# Side-chain swaps in a minibinder against an OmpH family protein

The target is an OmpH family outer membrane protein from Rhodoferax.

Target sequence: MNTFFRIRSALFVFLGILVATQLQAQEVHIGFVKTERIFKEATAAKVAQEKLTQEFSKRDKEIIDRGVAFKSEVDKFQIEAPTWPEAERLAREKQMAEQDRAIQLMRRSFQEDLAARKNDELQLLWINANKIIKQMAETEKYDLIFQDAVYVNPKFDITDKVLKAMNTLDKK

Starting binder sequence: MSSEDALLRFLSRSLLPGFLENWADGDDDDDDDVALDDDDDAANAYLAAIESGNDDAVSEAFIRFLRALRRR

Predicted starting complex, target first:
């Protein structure tokens, strides 16, 4: 009976078991980021909102002041116009319609300009967030980070970590 | 408060706070809708003309609204 062959065969089986234990299945490292929280809670989002407030506050005040003055003119017209000749009343009505039209144009232009500037600021915020998310993915070895899902297990949610990184590293 | 007063206050209110409250919603709707009586035809027509963006319709509706105010 050759004991050397039996011991050698047992050693190969044992070595095969050791090699098999080294071939562990790799797990996918997944993250998830709530985009809405980035836009609402980032310090840079608050700064962008304040920037837009300062940028538009003068136009907002001008529109308010014109609206207040115009309301006063409407109130005066209601009181005084019954005593006027028809031609004077009609001329004043036309003048007031022109003032109203100008105010409505100012309001519409303000809303359009503010919406465009908001979209610009949100785009910049998202570009910066994506840069930080990419850096975190490389450093922490994420295979995939989702921004939209029907369901996510909370253990995959890295939004707080992304916000913290944005608030400490994104200072200009 | 009458529909006329509500509509005139609408013309003079600040636009900025309402817009910024909707910052992240992706929807720029105006939550400050003016509540008008159904039977205030001139005020409703004026508000509708404003929302349409048709400058000629706005001017015409404003004059009708202004004349309706005088009958009070």
């Amino acid at each position: 009976m050759n004991t050397f062959f039996r011991i050698r065969s047992a050693l190969f089986v044992f070595l095969g078991i050791l090699v098999a234990t080294q071939l562990q299945a790799q797990e996918v490292h997944i993250g998830f980021v709530k985009t809405e929280r980035i836009f609402k809670e980032a310090t840079a989002a608050k700064v962008a909102q304040e920037k837009l407030t300062q940028e538009f506050s003068k136009r907002d005040k001008e529109i308010i002041d014109r609206g207040v003055a115009f309301k006063s003119e409407v109130d005066k017209f209601q009181i005084e116009a019954p005593t006027w000749p028809e031609a004077e009343r009609l001329a004043r009505e036309k003048q007031m319609a022109e003032q109203d039209r100008a105010i409505q144009l100012m309001r519409r232009s303000f809303q359009e300009d503010l919406a465009a500037r908001k979209n610009d600021e949100l785009q910049l915020l998202w570009i910066n967030a994506n840069k930080i998310i990419k850096q975190m993915a490389e450093t922490e070895k994420y295979d995939l980070i989702f921004q939209d899902a029907v369901y996510v297990n909370p253990k995959f949610d890295i939004t707080d970590k992304v916000l913290k990184a944005m608030n400490t590293l994104d200072k200009k | 408060m009458s529909s006329e007063d509500a509509l005139l206050r609408f013309l003079s209110r600040s636009l900025l706070p309402g817009f910024l409250e909707n910052w992240a919603d992706g929807d720029d709707d105006d939550d400050d809708d003016v509540a008008l009586d159904d039977d205030d035809d001139a005020a409703n027509a004026y508000l509708a003309a404003i929302e349409s963006g048709n400058d000629d319709a706005v001017s015409e509706a404003f004059i009708r609204f202004l004349r309706a105010l005088r009958r009070r």

All structures and binding outcomes here are computed predictions, not measurements.

## Trial 1: arginine in place of Leu15, glycine in place of Leu66

Versus the baseline, here the starting design, this variant is predicted to be a far weaker binder. Binder Leu15, in helix 2, lies against target Arg107 and Phe110, and binder Leu66, in helix 4, against target Phe77, Glu93 and Met96. The variant has no reliable pose, perhaps because arginine brings like charges together while glycine removes a side chain and loosens a helix. Neither swap is kept.

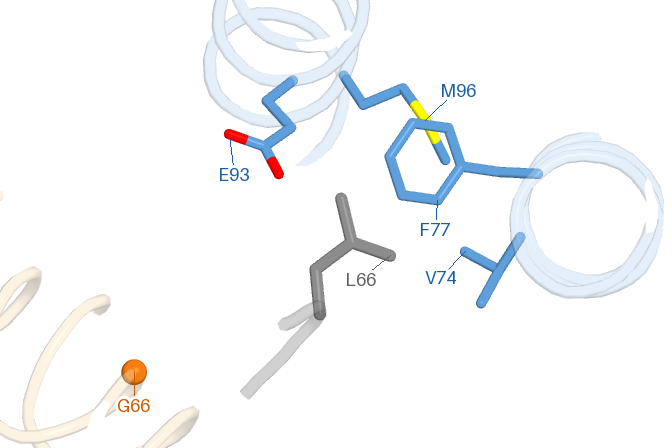
Glycine in place of Leu66, overlaid on the earlier pose near target Phe77 and Met96, with the old side chain gray, the new orange and target residues blue. Here and below, any dashes link polar atoms that lie close in one sampled model; the text goes by what most predictions agree on, which may be fewer bonds.

## Trial 2: lysine in place of Arg13, isoleucine in place of Phe19

Predicted affinity stays about level, and the baseline stands. Binder loop residue 13 remains positive but now only grazes target Ile64 and Arg107. In helix 2, isoleucine trades the ring's contact with target Lys118 for Gln111 and keeps Leu114, suggesting that this site does not require an aromatic.

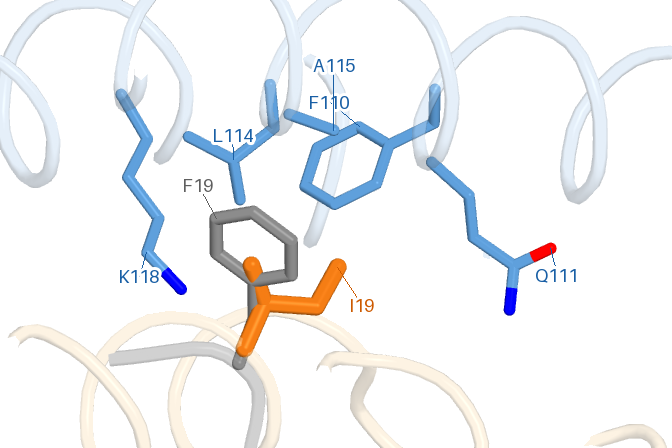
Isoleucine in place of Phe19, near target Gln111, Leu114 and Lys118.

## Trial 3: alanine in place of Ser14, glutamate in place of Leu16

The computed outcome is a loss of binding, so both swaps are dropped. Alanine cannot make the loop serine's hydrogen bond to target Asp60. Binder Leu16 covers target Thr53, Phe56, Asp60, Phe110 and Leu114, whereas glutamate finds no steady partner. A carboxylate probably suits neither this largely nonpolar patch nor the acid beside it.

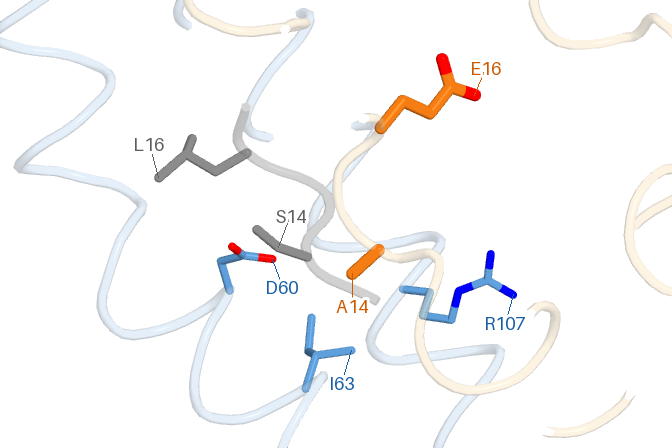
Glutamate in place of Leu16 and alanine in place of Ser14, with the old binder overlaid on the new pose near target Asp60, Ile63 and Arg107.

## Trial 4: phenylalanine in place of Ile50, alanine in place of Leu69

The model says this pair weakens the interface, and it is discarded. In helix 3, phenylalanine meets target Gln104 as isoleucine does, gaining no new partner. In helix 4, alanine hardly reaches target Gln78, which leucine rests against. Binder Leu66 also loses target Phe77 and Glu93, and binder Asp55 its salt bridge to target Arg108, so helix 4 may sit less snugly.

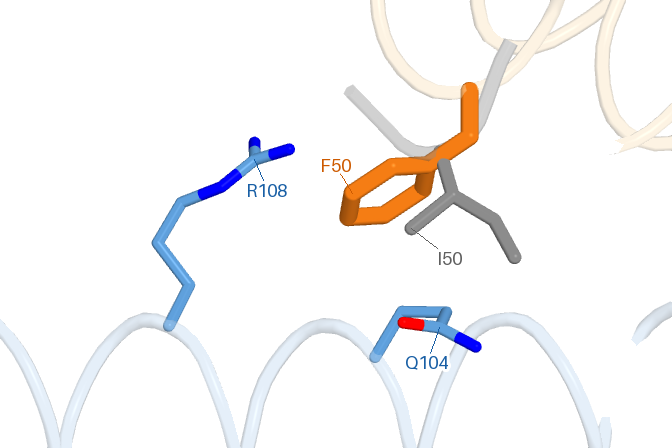
Phenylalanine in place of Ile50, near target Gln104 and Arg108.

## Trial 5: glutamine in place of Ser12, leucine in place of Ala24

This variant is expected to bind about as well as the baseline, which is retained. Glutamine keeps the serine's contacts from helix 1 to target Gly67 and Val68. The loop leucine reaches beyond target Lys40 to Glu36, Phe39 and Leu122. That gain may be offset as binder Leu8 and Leu69 lose target Val74 and Gln78, respectively.

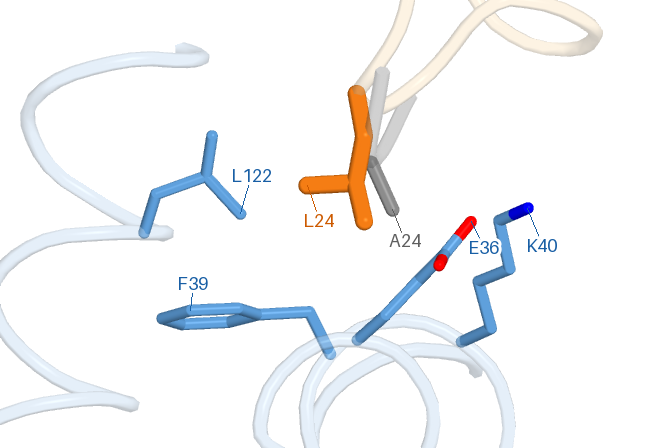
Leucine in place of Ala24, near target Glu36, Phe39, Lys40 and Leu122.

## Trial 6: lysine in place of Glu4, methionine in place of Phe19

Predicted affinity rises, and this variant becomes the baseline. Binder Glu4, in helix 1, has no steady partner, but lysine forms a salt bridge with target Asp75, hydrogen-bonds to Gln78 and touches Val74. Flexible Met19 spreads over target Phe110, Gln111 and Leu114, while binder Leu20 gains target Leu52 and Thr53. Better charge matching and closer packing could both contribute.

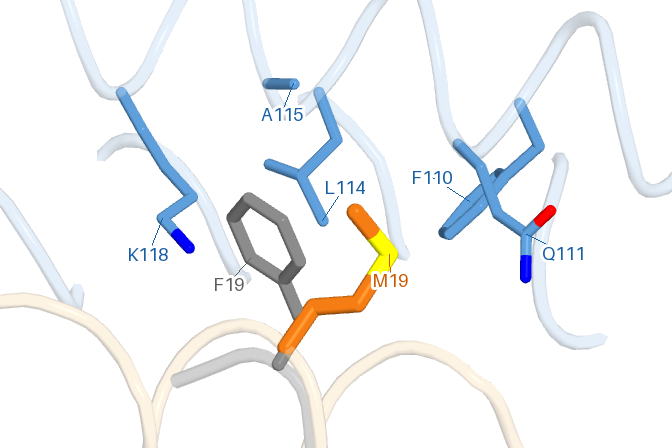
Methionine in place of Phe19, near target Phe110, Gln111, Leu114 and Lys118.

## Trial 7: threonine in place of Leu8, methionine in place of Trp23

The modelled result is weaker binding, and neither swap is carried forward. In helix 1, the shorter threonine keeps target Lys71 but loses Val74. The binder's loop tryptophan hydrogen-bonds to the backbone of target Phe39 and nestles among Ala48, Gln49, Leu52, Lys118, Glu121 and Leu122. Methionine retains only Gln49, Lys118 and Leu122, and lacks both the indole's breadth and its hydrogen-bond donor.

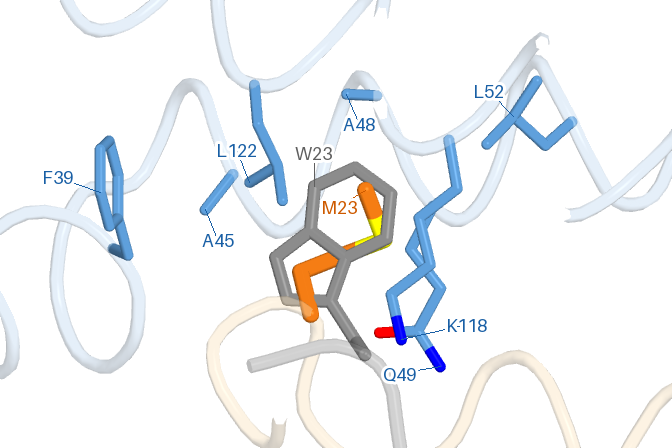
Methionine in place of Trp23, near target Phe39, Gln49, Leu52 and Leu122.

## Trial 8: leucine in place of Phe62, alanine in place of Arg70

The model says these helix 4 swaps strengthen the interface, and both enter the baseline. Binder Arg70 sits close to the like-charged target Arg89, whereas alanine settles against target Phe77 and Pro82. Leucine keeps target Phe70, Ala97 and Asp100 but gives up Val74 and Met96. Relief of repulsion is a plausible cause, although neither swap is tested alone.

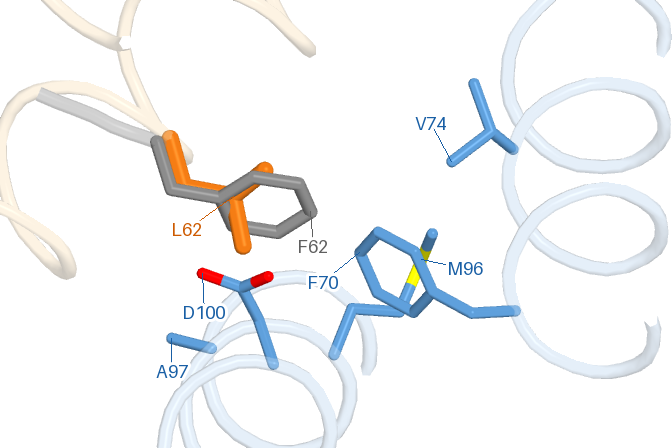
Leucine in place of Phe62, near target Phe70, Met96, Ala97 and Asp100.

## Trial 9: asparagine in place of Ser14, leucine in place of Met19

Versus the baseline, this variant is predicted to be the weaker binder and is set aside. Asparagine still touches target Ile64 but misses the hydrogen bond to Asp60, as alanine does in trial 3. Leucine keeps target Phe110 and Leu114 but loses Gln111. Either loss could matter.

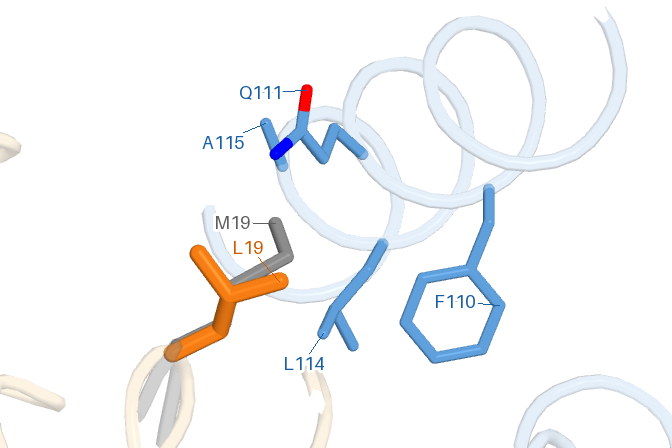
Leucine in place of Met19, near target Phe110, Gln111 and Leu114.

## Trial 10: phenylalanine in place of Leu11, valine in place of Leu62

Computed affinity holds roughly steady, leaving the baseline unchanged. Both binder positions lose contact with target Phe70. Phe11, in helix 1, preserves a backbone hydrogen bond to target Arg107, and Val62 still meets target Ala97 and Asp100. Both sites appear to tolerate some variation in hydrophobic size.

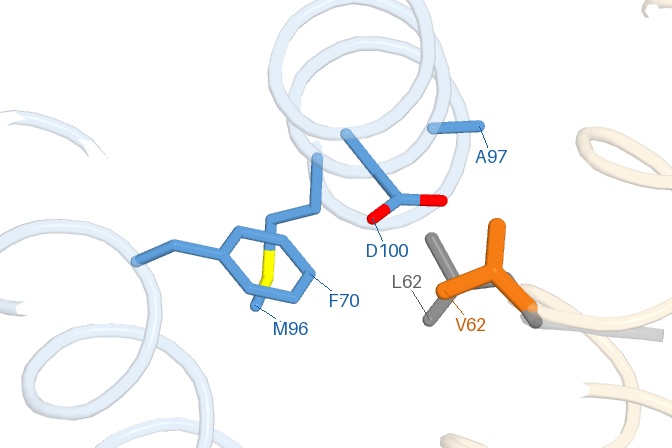
Valine in place of Leu62, near target Phe70, Ala97 and Asp100.

## Trial 11: methionine in place of Phe10, proline in place of Leu66

The predicted outcome is a large loss of binding, and the pair is rejected. In the baseline, Phe10 in helix 1 makes a backbone hydrogen bond to target Arg107, and Leu66 lies against target Val74, Phe77 and Met96. The variant yields no dependable pose. Methionine could in principle keep a backbone bond, so helix-breaking proline is the likelier cause.

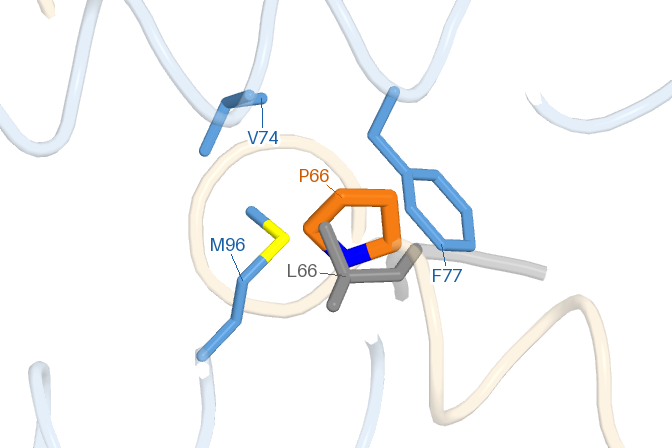
Proline in place of Leu66, overlaid on the earlier pose near target Val74, Phe77 and Met96.

## Trial 12: proline in place of Leu66, aspartate in place of Leu69

The model says these swaps greatly weaken the interface, so the baseline stands. The pose is again uncertain. Proline probably distorts helix 4, and aspartate replaces a nonpolar contact at target Gln78 with a short, charged group. Every variant lacking binder Leu66 shares this outcome, though each carries a second swap.

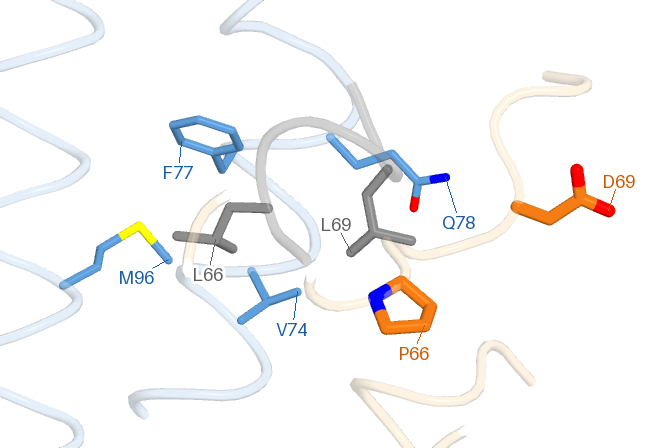
Proline in place of Leu66 and aspartate in place of Leu69, overlaid on the earlier pose near target Val74, Phe77, Gln78 and Met96.

## Trial 13: methionine in place of Lys4, lysine in place of Ala70

This variant is expected to bind far more weakly than the baseline and is dropped. Methionine touches target Val74 and Gln78 but forfeits the salt bridge to Asp75 and the hydrogen bond to Gln78. Binder Lys70 loses target Phe77 and restores a positive charge beside Arg89. The pair seems to undo the charge matching of trials 6 and 8.

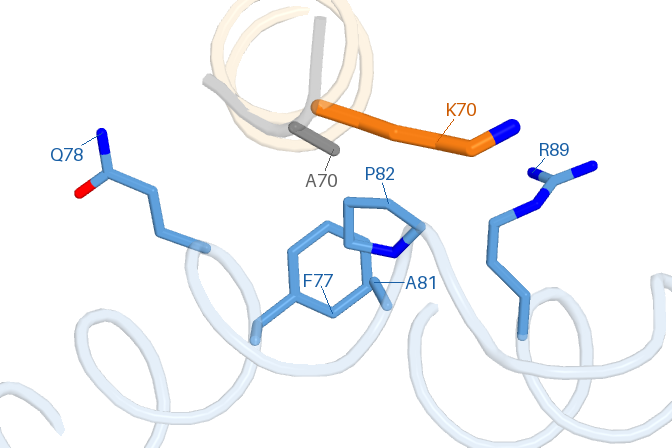
Lysine in place of Ala70, near target Phe77, Pro82 and Arg89.

## Trial 14: isoleucine in place of Leu15, histidine in place of Tyr46

Predicted affinity falls sharply, and neither swap is kept. Isoleucine preserves the backbone hydrogen bond to target Asp60 and the contacts with Arg107 and Phe110, adding Gln111. In helix 3, histidine still hydrogen-bonds to target Asp100 but loses the tyrosine's packing there. Binder Asp56 also loses its salt bridge to target Arg101. These modest changes do not explain so large a drop.

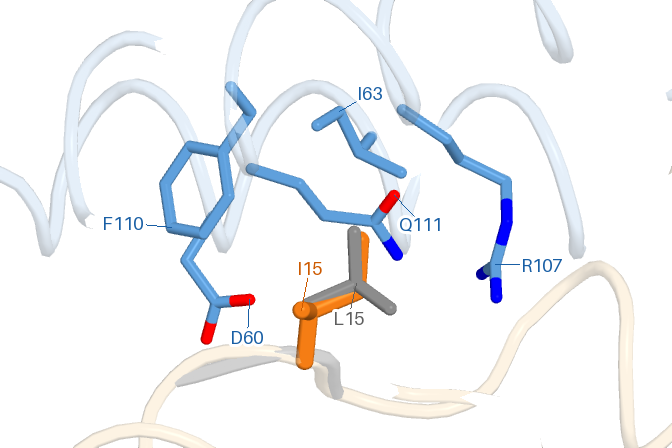
Isoleucine in place of Leu15, near target Asp60, Arg107, Phe110 and Gln111.

## Trial 15: glutamate in place of Lys4, proline in place of Leu16

The computed outcome is a loss of binding, and the baseline is retained. Glutamate gives up the lysine's bonds to target Asp75 and Gln78. Proline only brushes target Phe110 and Gln111, leaving the leucine's patch around Thr53, Phe56 and Asp60. Binder Met19 and Leu20 also lose contacts, suggesting that helix 2 shifts.

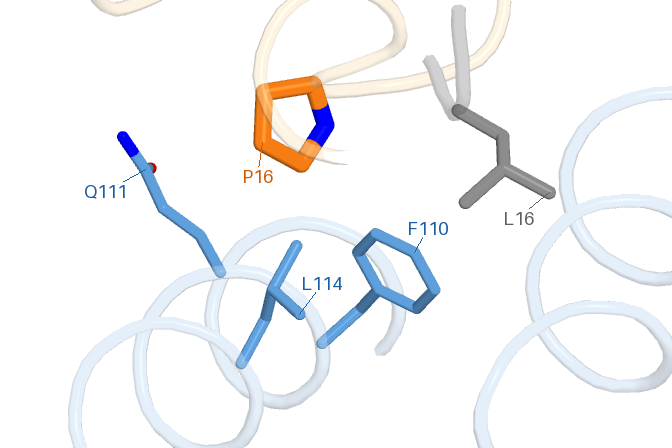
Proline in place of Leu16, with the old binder overlaid on the new pose near target Phe110, Gln111 and Leu114.

## Trial 16: methionine in place of Leu8, glutamate in place of Asp33

The model says this pair strengthens the interface, and it joins the baseline. Methionine keeps target Lys71 and Val74 and extends to Phe70, although binder Leu11 loses its backbone hydrogen bond to target Arg107. Binder loop residue 33 has no steady target contact before or after. Methionine's longer reach is therefore the likelier explanation, though it is not isolated.

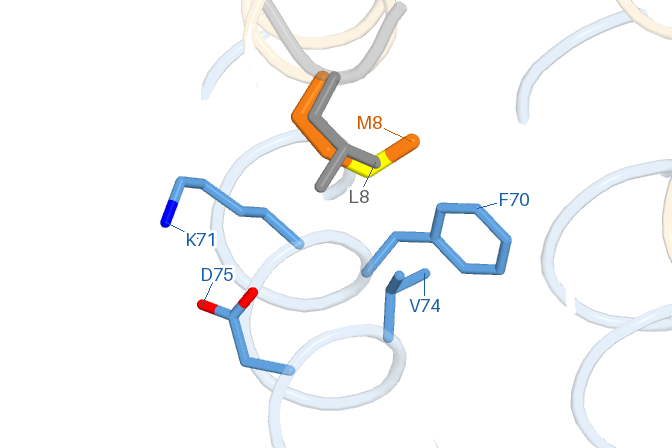
Methionine in place of Leu8, near target Phe70, Lys71 and Val74.

## Final design and target preferences

The best design combines the swaps from trials 6, 8 and 16. It is predicted to bind far better than the start, with a confidently modelled interface.

Final binder sequence: MSSKDALMRFLSRSLLPGMLENWADGDDDDDDEVALDDDDDAANAYLAAIESGNDDAVSEALIRFLRALARR

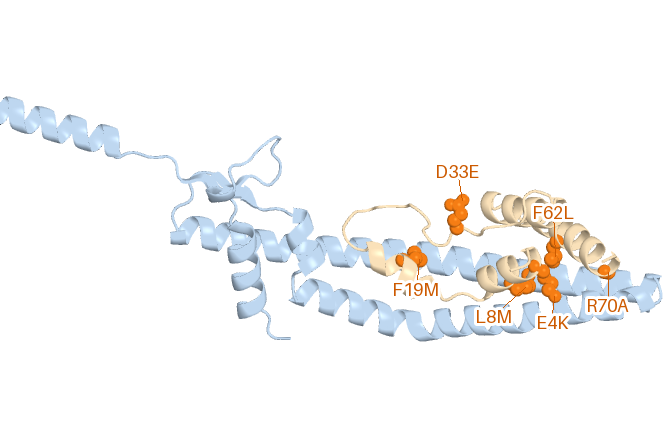
The final complex, with the target pale blue, the binder pale orange and side chains that differ from the start as orange spheres.

Because all swaps come in pairs, preferences at single positions are inferences. The predictions favor a broad hydrophobic face: binder Leu15, Leu16 and Met19 around target Phe110, binder Trp23 between target Phe39 and Leu122, and binder Leu66 against target Phe77 and Met96. Binder position 8 appears to suit a long nonpolar chain reaching target Phe70 and Val74, while position 62 accepts smaller aliphatic residues.

Among polar contacts, the predictions favor binder Lys4 opposite target Asp75, binder Ser14 bonded to target Asp60, and binder Tyr46 at target Asp100. Binder position 70 fares best when small and neutral. They disfavor positive charge beside target Arg89, acids at binder positions 4 and 16, smaller side chains at 23 and 69, proline at 16, and glycine or proline at 66.